# Designing a minibinder for organic hydroperoxide resistance protein-like 2

The target is organic hydroperoxide resistance protein-like 2 from Staphylococcus saprophyticus subsp. saprophyticus.

Target sequence: MVKPLYETKVISNGGRDGKVFSEDNTFYQDLAVPKEMGGNGVTESNPEQLFAAGYSACFNNALMHILKSDSKGTIEPEVSVTAYLLPDKNDGGVKLAAELDVTLTDMTQEEAETYVEKAHNYCPYSKALKESIDIEIQVSVN

Starting binder: VPPQPGYVGVTGPDKSPLMEAVKPVFAQVVVRLRRKYADDPERYREEALELRVALLTAIPAEQEALYERFRRILAELKREEQ

The two are predicted to dock like this:
């Protein structure tokens, strides 16, 4: 019988003006509505930042895996994710989109674009999202 | 020499032929804007954000106008590089 490779439970109290924490309290984050959305947040996080943090880390790991398998394991990518909350014209609510901005070194631009495309097909976040939300990807080589 | 950012693309749920034509034009605009404002990342972000929001929020009725707008912007950027 197949078991999950990993499982974790995170609990939300108070929504955007509350906290999220793992069941064993090894992960904890206070949340507040950011000033850009009319709140009082200063140092607290929010669901969009948590999404961007998880996606950037997961995408970077997928990319590192692909580079290592191609004998480029010493290259350390930088991945930034910008999460957008946008108006949803279909229902008058909001929707999520993402912009990934990847920096690689020691390769051609064409190689970098190929690696990032492979990472977008391999990364669990990308696989969950790429047919459901708009995701823009850019890559630069320094 | 500033790096020339590449562009992998935009993935998402709208696969209509018109939207699939818009995305490559948008990609070319973004690449050229980043190059134009290589020493001014805030100006790049401001200029790109409006276009990105227009792309990401467009409904089907807006897609033709969006395509023509992006093509015009691309033509202007190409002229500036000459």
């Amino acid at each position: 019988m197949v078991k999950p490779l990993y499982e974790t439970k995170v609990i939300s109290n108070g929504g955007r003006d509350g906290k999220v924490f793992s069941e064993d309290n090894t992960f904890y984050q206070d949340l507040a509505v950011p000033k850009e959305m009319g709140g009082n947040g200063v140092t607290e996080s929010n669901p969009e930042q948590l999404f961007a943090a998880g996606y950037s880390a997961c995408f970077n790991n997928a990319l590192m895996h692909i580079l290592k398998s191609d004998s480029k394991g010493t290259i350390e990518p930088e991945v930034s994710v910008t999460a957008y909350l946008l108006p949803d014209k279909n229902d008058g609510g909001v929707k999520l989109a993402a912009e990934l901005d990847v920096t690689l070194t020691d390769m051609t631009q064409e190689e970098a674009e190929t690696y990032v495309e492979k990472a977008h097909n391999y990364c669990p976040y990308s696989k969950a999202l790429k047919e459901s939300i708009d995701i823009e990807i850019q890559v630069s080589v320094n | 020499v500033p790096p020339q950012p590449g562009y992998v693309g935009v993935t998402g749920p709208d696969k209509s032929p018109l939207m699939e034509a818009v995305k490559p034009v948008f990609a070319q605009v973004v690449v050229r804007l980043r190059r134009k404002y290589a020493d001014d990342p805030e100006r790049y972000r401001e200029e790109a954000l409006e276009l990105r929001v227009a792309l990401l929020t467009a409904i089907p009725a807006e897609q033709e106008a969006l395509y023509e707008r992006f093509r015009r912007i691309l033509a202007e950027l190409k002229r500036e590089e000459q």

All structures and binding outcomes here are computed predictions, not measurements.

## The paired strand and its surroundings

What do Y7M, G9M and T11I together do to binding? They slightly enhance predicted binding. In the binder's strand, Tyr7 lies against target Glu136 and Gln138, whereas Met7 meets target Glu113 and Val139, pairing backbones with the latter. Met9 adds side-chain packing on target Glu117 and Ile137, which glycine cannot offer. Ile11 stays against target His120 but gives up threonine's hydrogen bond. Extra nonpolar contact may help, though no single substitution can be credited. This variant becomes the template, the design on which further substitutions are made.

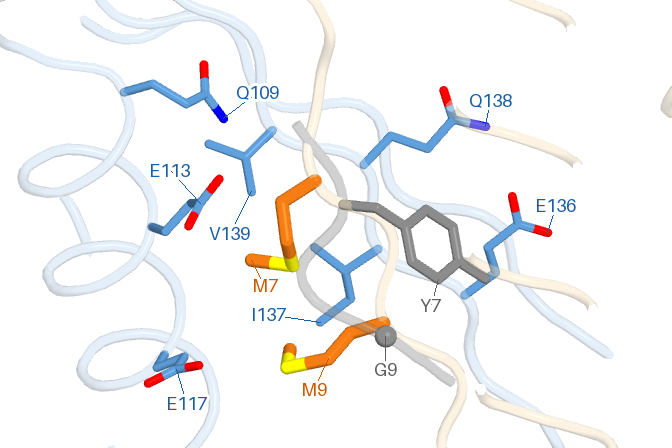
Y7M and G9M near target Glu113, Glu117, Ile137 and Val139, with old side chains gray, new ones orange and target residues blue. These views use one predicted model apiece and draw its polar contacts as dashes; the discussion ignores those that don't recur across predictions.

Would V8M be a step backward? Yes, predicted binding worsens slightly. Methionine rests on target Glu136 and Gln138 just as valine does, while neighboring binder Met9 loses touch with target Glu117. Compact, branched valine may suit this strand position better.

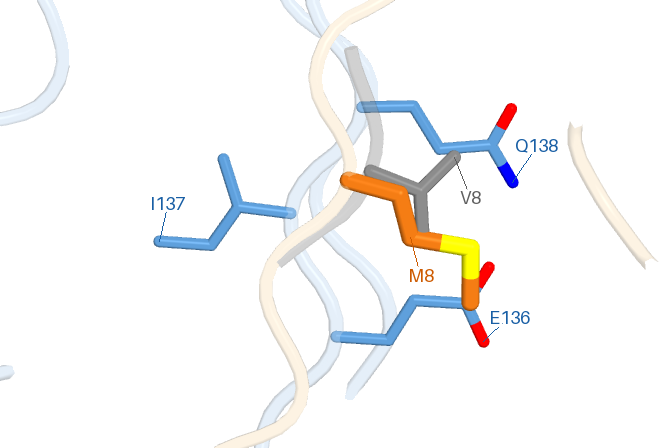
V8M beside target Glu136, Ile137 and Gln138.

What is the call on P13L: keep, cut or indifferent? Cut; modelled binding slips slightly. In the loop after the strand, Pro13 touches target Ser132, Ile133 and Asp134. Leucine covers target Glu131 through Ile133 and makes a backbone hydrogen bond to Asp134. Since contact persists, the cost may lie in losing proline's rigidity.

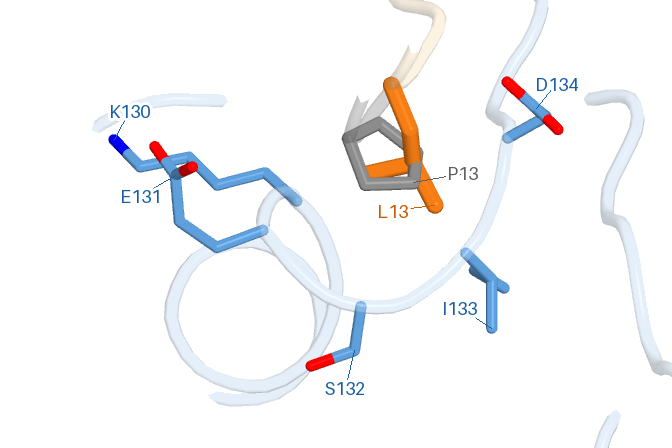
P13L beside the target stretch from Lys130 to Asp134.

How does binding respond to P5Y, M9Y and T57Y together? It is predicted to fall. Binder loop residue 5 goes from grazing target Gln109 to lying on Ser140. Tyr9 trades target Glu117 for His120 and Ile135, and Tyr57, in the second helix, adds a hydrogen bond to the backbone of target Pro87. However, binder Met7 loses its backbone pairing with target Val139. That may outweigh the gains, but the responsible substitution is unknown.

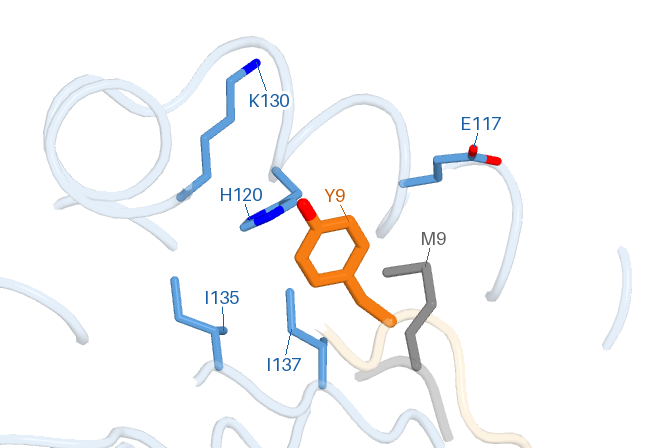
M9Y among target Glu117, His120, Ile135 and Ile137.

## The helices and the strand beside them

Does P24R set the binder back? No, it is a predicted step forward. Neither proline nor arginine at this first-helix position holds a steady contact with the target. Elsewhere, binder Lys23 gains a salt bridge to target Asp134, and binder Val10 and Phe26 settle against target Glu136. Proline strains helices, so replacing it may help position these residues. P24R joins the template.

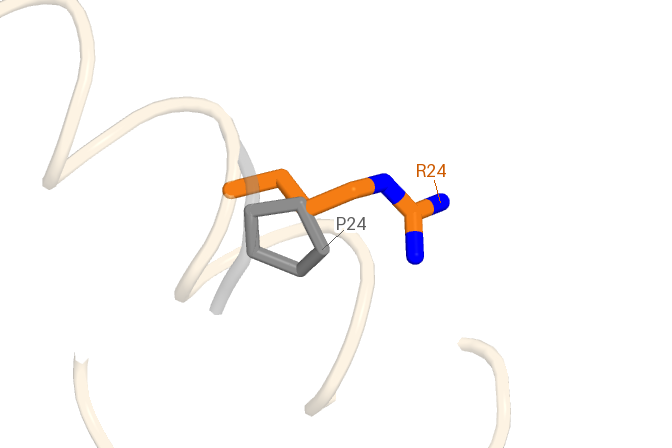
P24R, with no target residue near enough to be drawn.

Is T57A one to keep, cut or shrug at? Cut; computed binding worsens. Binder Thr57 rests against target Leu86 and makes a backbone hydrogen bond to target Lys89, while alanine only brushes them. Binder Leu56 also loses contact with Leu86. Alanine is probably too small to seat this end of the second helix.

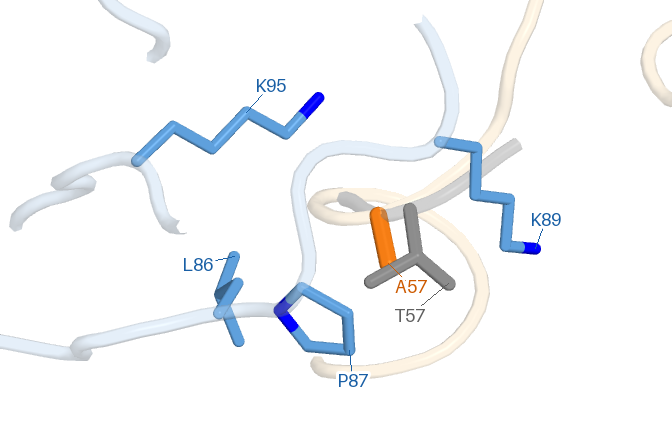
T57A near target Leu86, Pro87, Lys89 and Lys95.

What is the consequence of G12R? Predicted binding is greatly reduced. Binder Gly12 sits just past the strand, skimming target Lys130, Ile133 and Asp134. With arginine, the binder cannot be placed reliably, so there are no new contacts to interpret. The loop may need glycine's small size or backbone freedom.

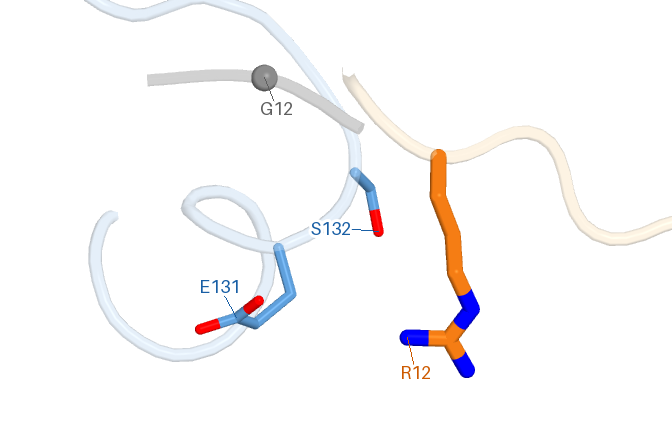
G12R near target Glu131 and Ser132, with the old binder laid onto the new pose.

Would V8R lose ground? Yes, modelled binding worsens sharply. Arginine keeps valine's packing on target Glu136 and Gln138, adding salt bridges to target Glu99 and Glu136 and a hydrogen bond to Gln138. Yet binder Tyr44 loses its hydrogen bond to Gln138, and binder Arg52 loses one to target Tyr84. The newcomer may be competing for a patch that Arg52 and Tyr44 already serve.

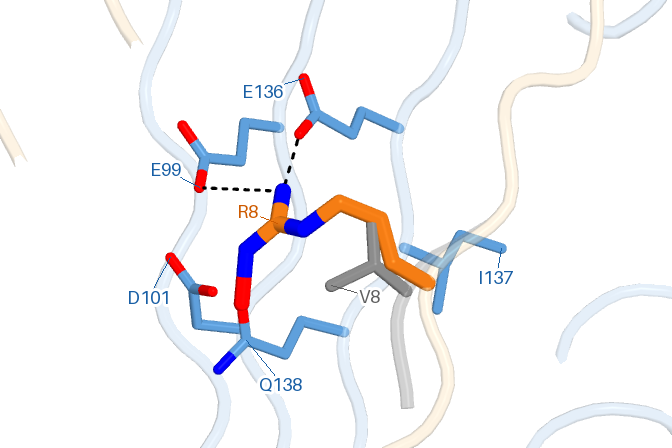
V8R among target Glu99, Glu136 and Gln138.

Where does L56R land: keep, cut or indifferent? Cut; expected binding is far weaker. From the second helix, binder Leu56 nestles against target Leu86, Ala97 and Asp134, with a backbone hydrogen bond to Lys95. The arginine variant yields no trustworthy bound structure. A long, charged side chain probably fits this partly nonpolar site poorly, despite the nearby aspartate.

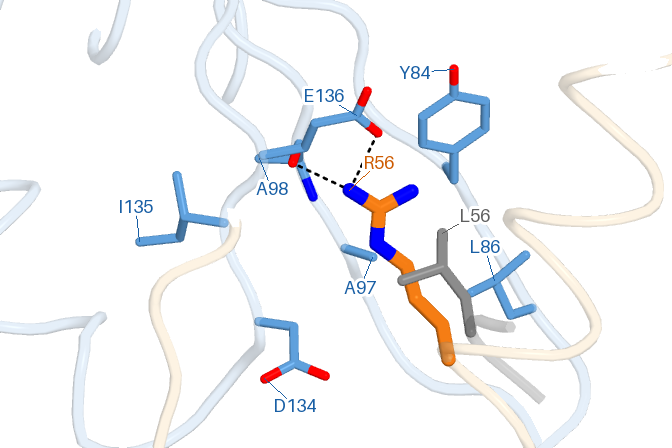
L56R near target Tyr84, Leu86, Ala97 and Asp134.

What does V30H mean for binding? A large reduction is predicted. Valine, in the binder's first helix, only grazes target Glu136 and Gln138. Histidine hydrogen-bonds to the former and leans on the latter, but binder Val10 and Phe26 lose Glu136, and binder Tyr44 loses its bond to Gln138. The ring seems to crowd out established contacts.

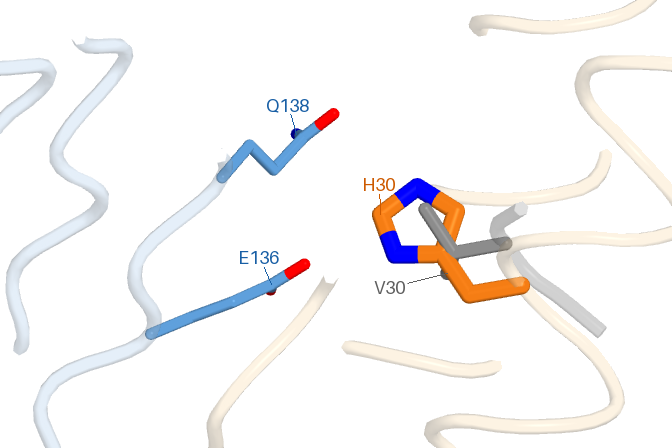
V30H beside target Glu136 and Gln138.

Is T57Q a step backward? No, in the prediction it is more like standing still, and the template keeps threonine. Glutamine retains the backbone hydrogen bond to target Lys89, shifts its packing from target Leu86 to Lys89, and bonds to the backbone of target Pro87. Binder Lys23 loses its salt bridge, so gains and losses may cancel. Unlike alanine, glutamine keeps this position engaged.

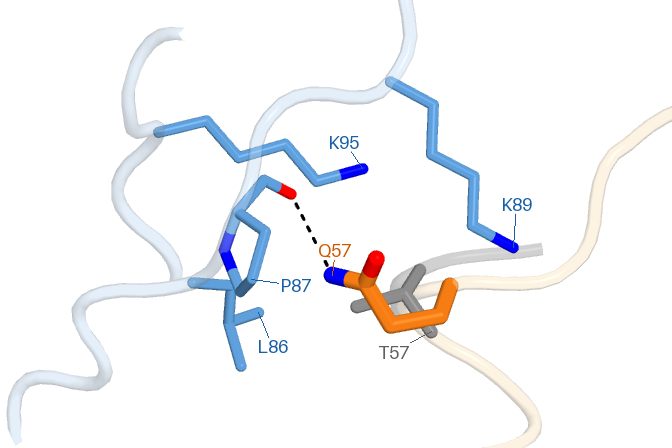
T57Q near target Leu86, Pro87, Lys89 and Lys95.

## The loops and the charged contacts

Taken together, are V10G, P13Y and A58W a keep, a cut or a toss-up? A cut; predicted binding falls steeply. In the template, strand residue Val10 touches target Glu136, Pro13 touches target Ser132 and Ile133, and loop residue Ala58 skims target Lys89. The variant's placement is uncertain. A floppier strand or overfilled loops could be responsible, but the effects cannot be separated.

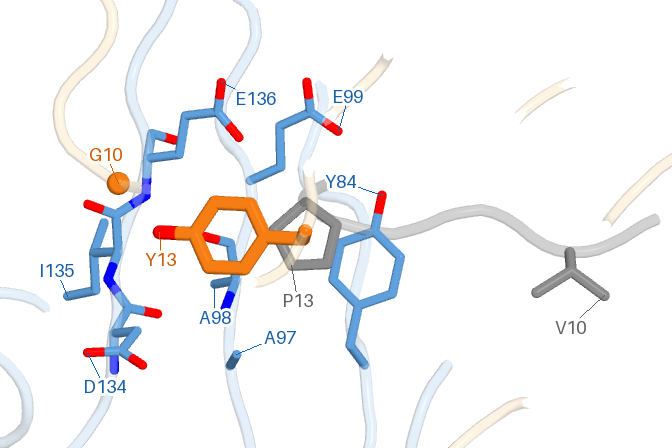
P13Y and V10G with target Tyr84, Asp134, Ile135 and Glu136, the old binder laid onto the new pose.

How does R52H affect binding? Computed binding is much reduced. From the second helix, binder Arg52 forms salt bridges with target Glu99 and Glu136 and both packs against and hydrogen-bonds to target Tyr84. With histidine, no dependable complex emerges. Shorter and mostly neutral, it probably cannot span this acidic patch.

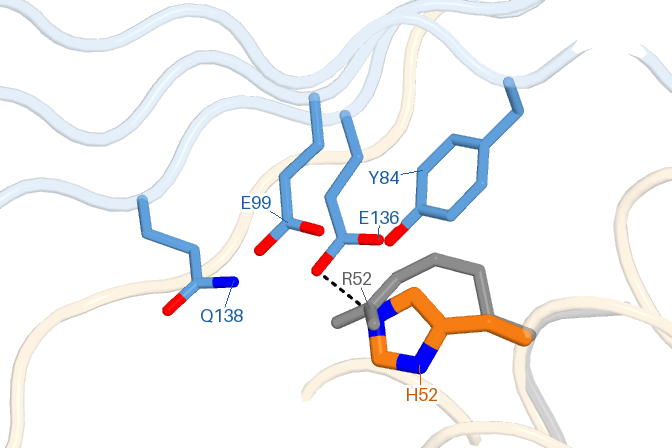
R52H near target Tyr84, Glu99, Glu136 and Gln138.

Would R34T be a setback? No, predicted binding improves. Arg34, in the binder's first helix, hydrogen-bonds to target Gln138, whereas threonine makes no lasting target contact. The contacts do not explain the gain. R34T joins the template.

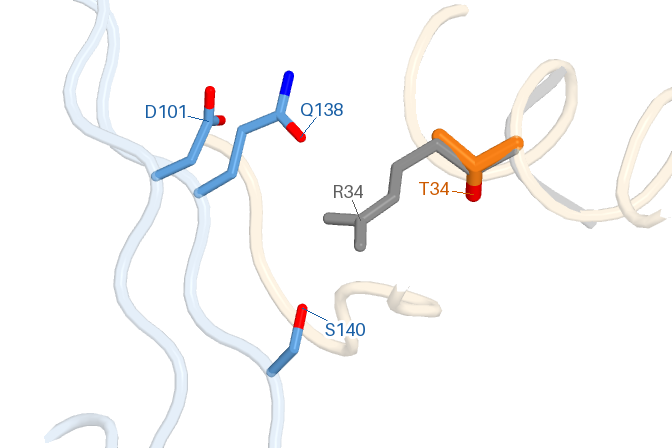
R34T near target Asp101, Gln138 and Ser140.

Keep, cut or indifferent for P13A? Cut; modelled binding is far worse. Alanine keeps proline's contact with target Ser132 but loses Ile133, and binder Phe26 comes away from target Glu136. Since leucine costs only a little here, the loop may depend on side-chain reach as well as rigidity.

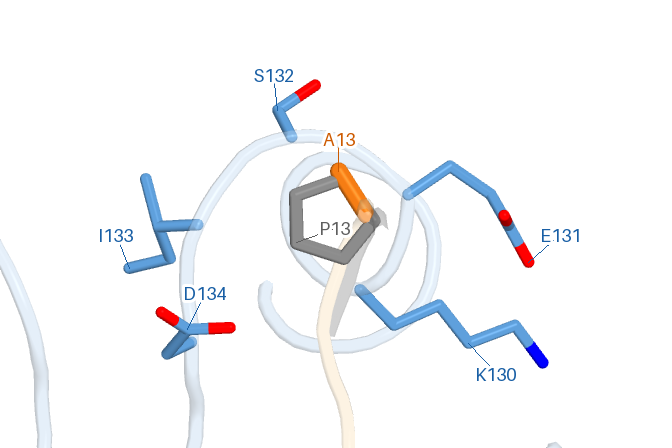
P13A beside target Glu131, Ser132, Ile133 and Asp134.

What happens to binding with E62W? It is predicted to drop sharply. Glu62, in the binder's third helix, forms a salt bridge with target Lys89, while tryptophan finds no steady partner. Binder Thr57 also leaves target Leu86. The charge pair probably helps secure this edge of the interface.

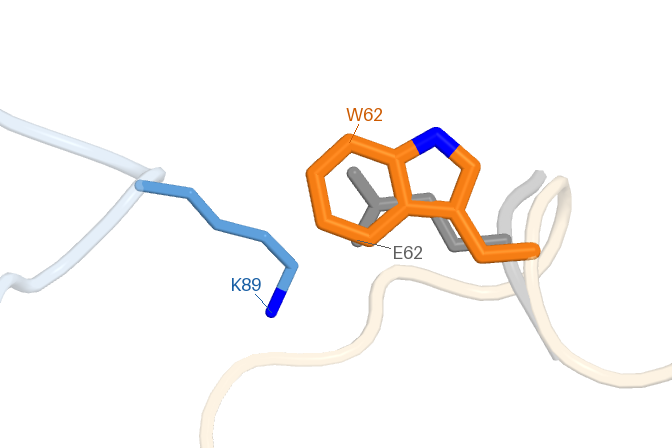
E62W and target Lys89.

## The whole interface

The best design carries Y7M, G9M, T11I, P24R and R34T. It is predicted to bind far better than the starting binder, with a confidently modelled interface.

Final binder: VPPQPGMVMVIGPDKSPLMEAVKRVFAQVVVRLTRKYADDPERYREEALELRVALLTAIPAEQEALYERFRRILAELKREEQ

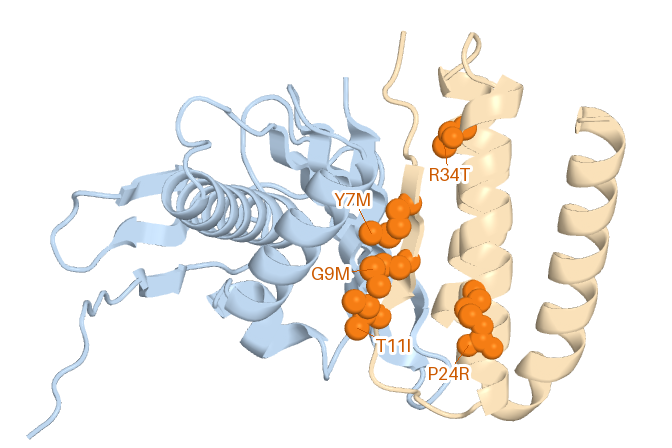
The final complex, with the target pale blue, the binder pale orange and side chains that differ from the start as orange spheres.

The predictions favor a binder strand that pairs its backbone with target Ile135, Ile137 and Val139. On the binder, they favor Met7, Met9 and Ile11 as a set, compact Val8, and a following loop with tiny Gly12 and with Pro13 reaching target Ile133.

From the binder's helices, they favor long, positive Arg52 for target Glu99 and Glu136, nonpolar Leu56 for target Leu86 and Ala97, and acidic Glu62 for target Lys89. Threonine or glutamine serves at binder position 57. Arg24 and Thr34 are preferred in the first helix, although neither steadily touches the target.

The predictions argue against arginine at binder positions 8, 12 and 56, alanine at 13 and 57, and removing the charges at 52 and 62. They also disfavor larger side chains at 8 and 30, where new bonds to target Glu136 and Gln138 can come at the expense of existing ones.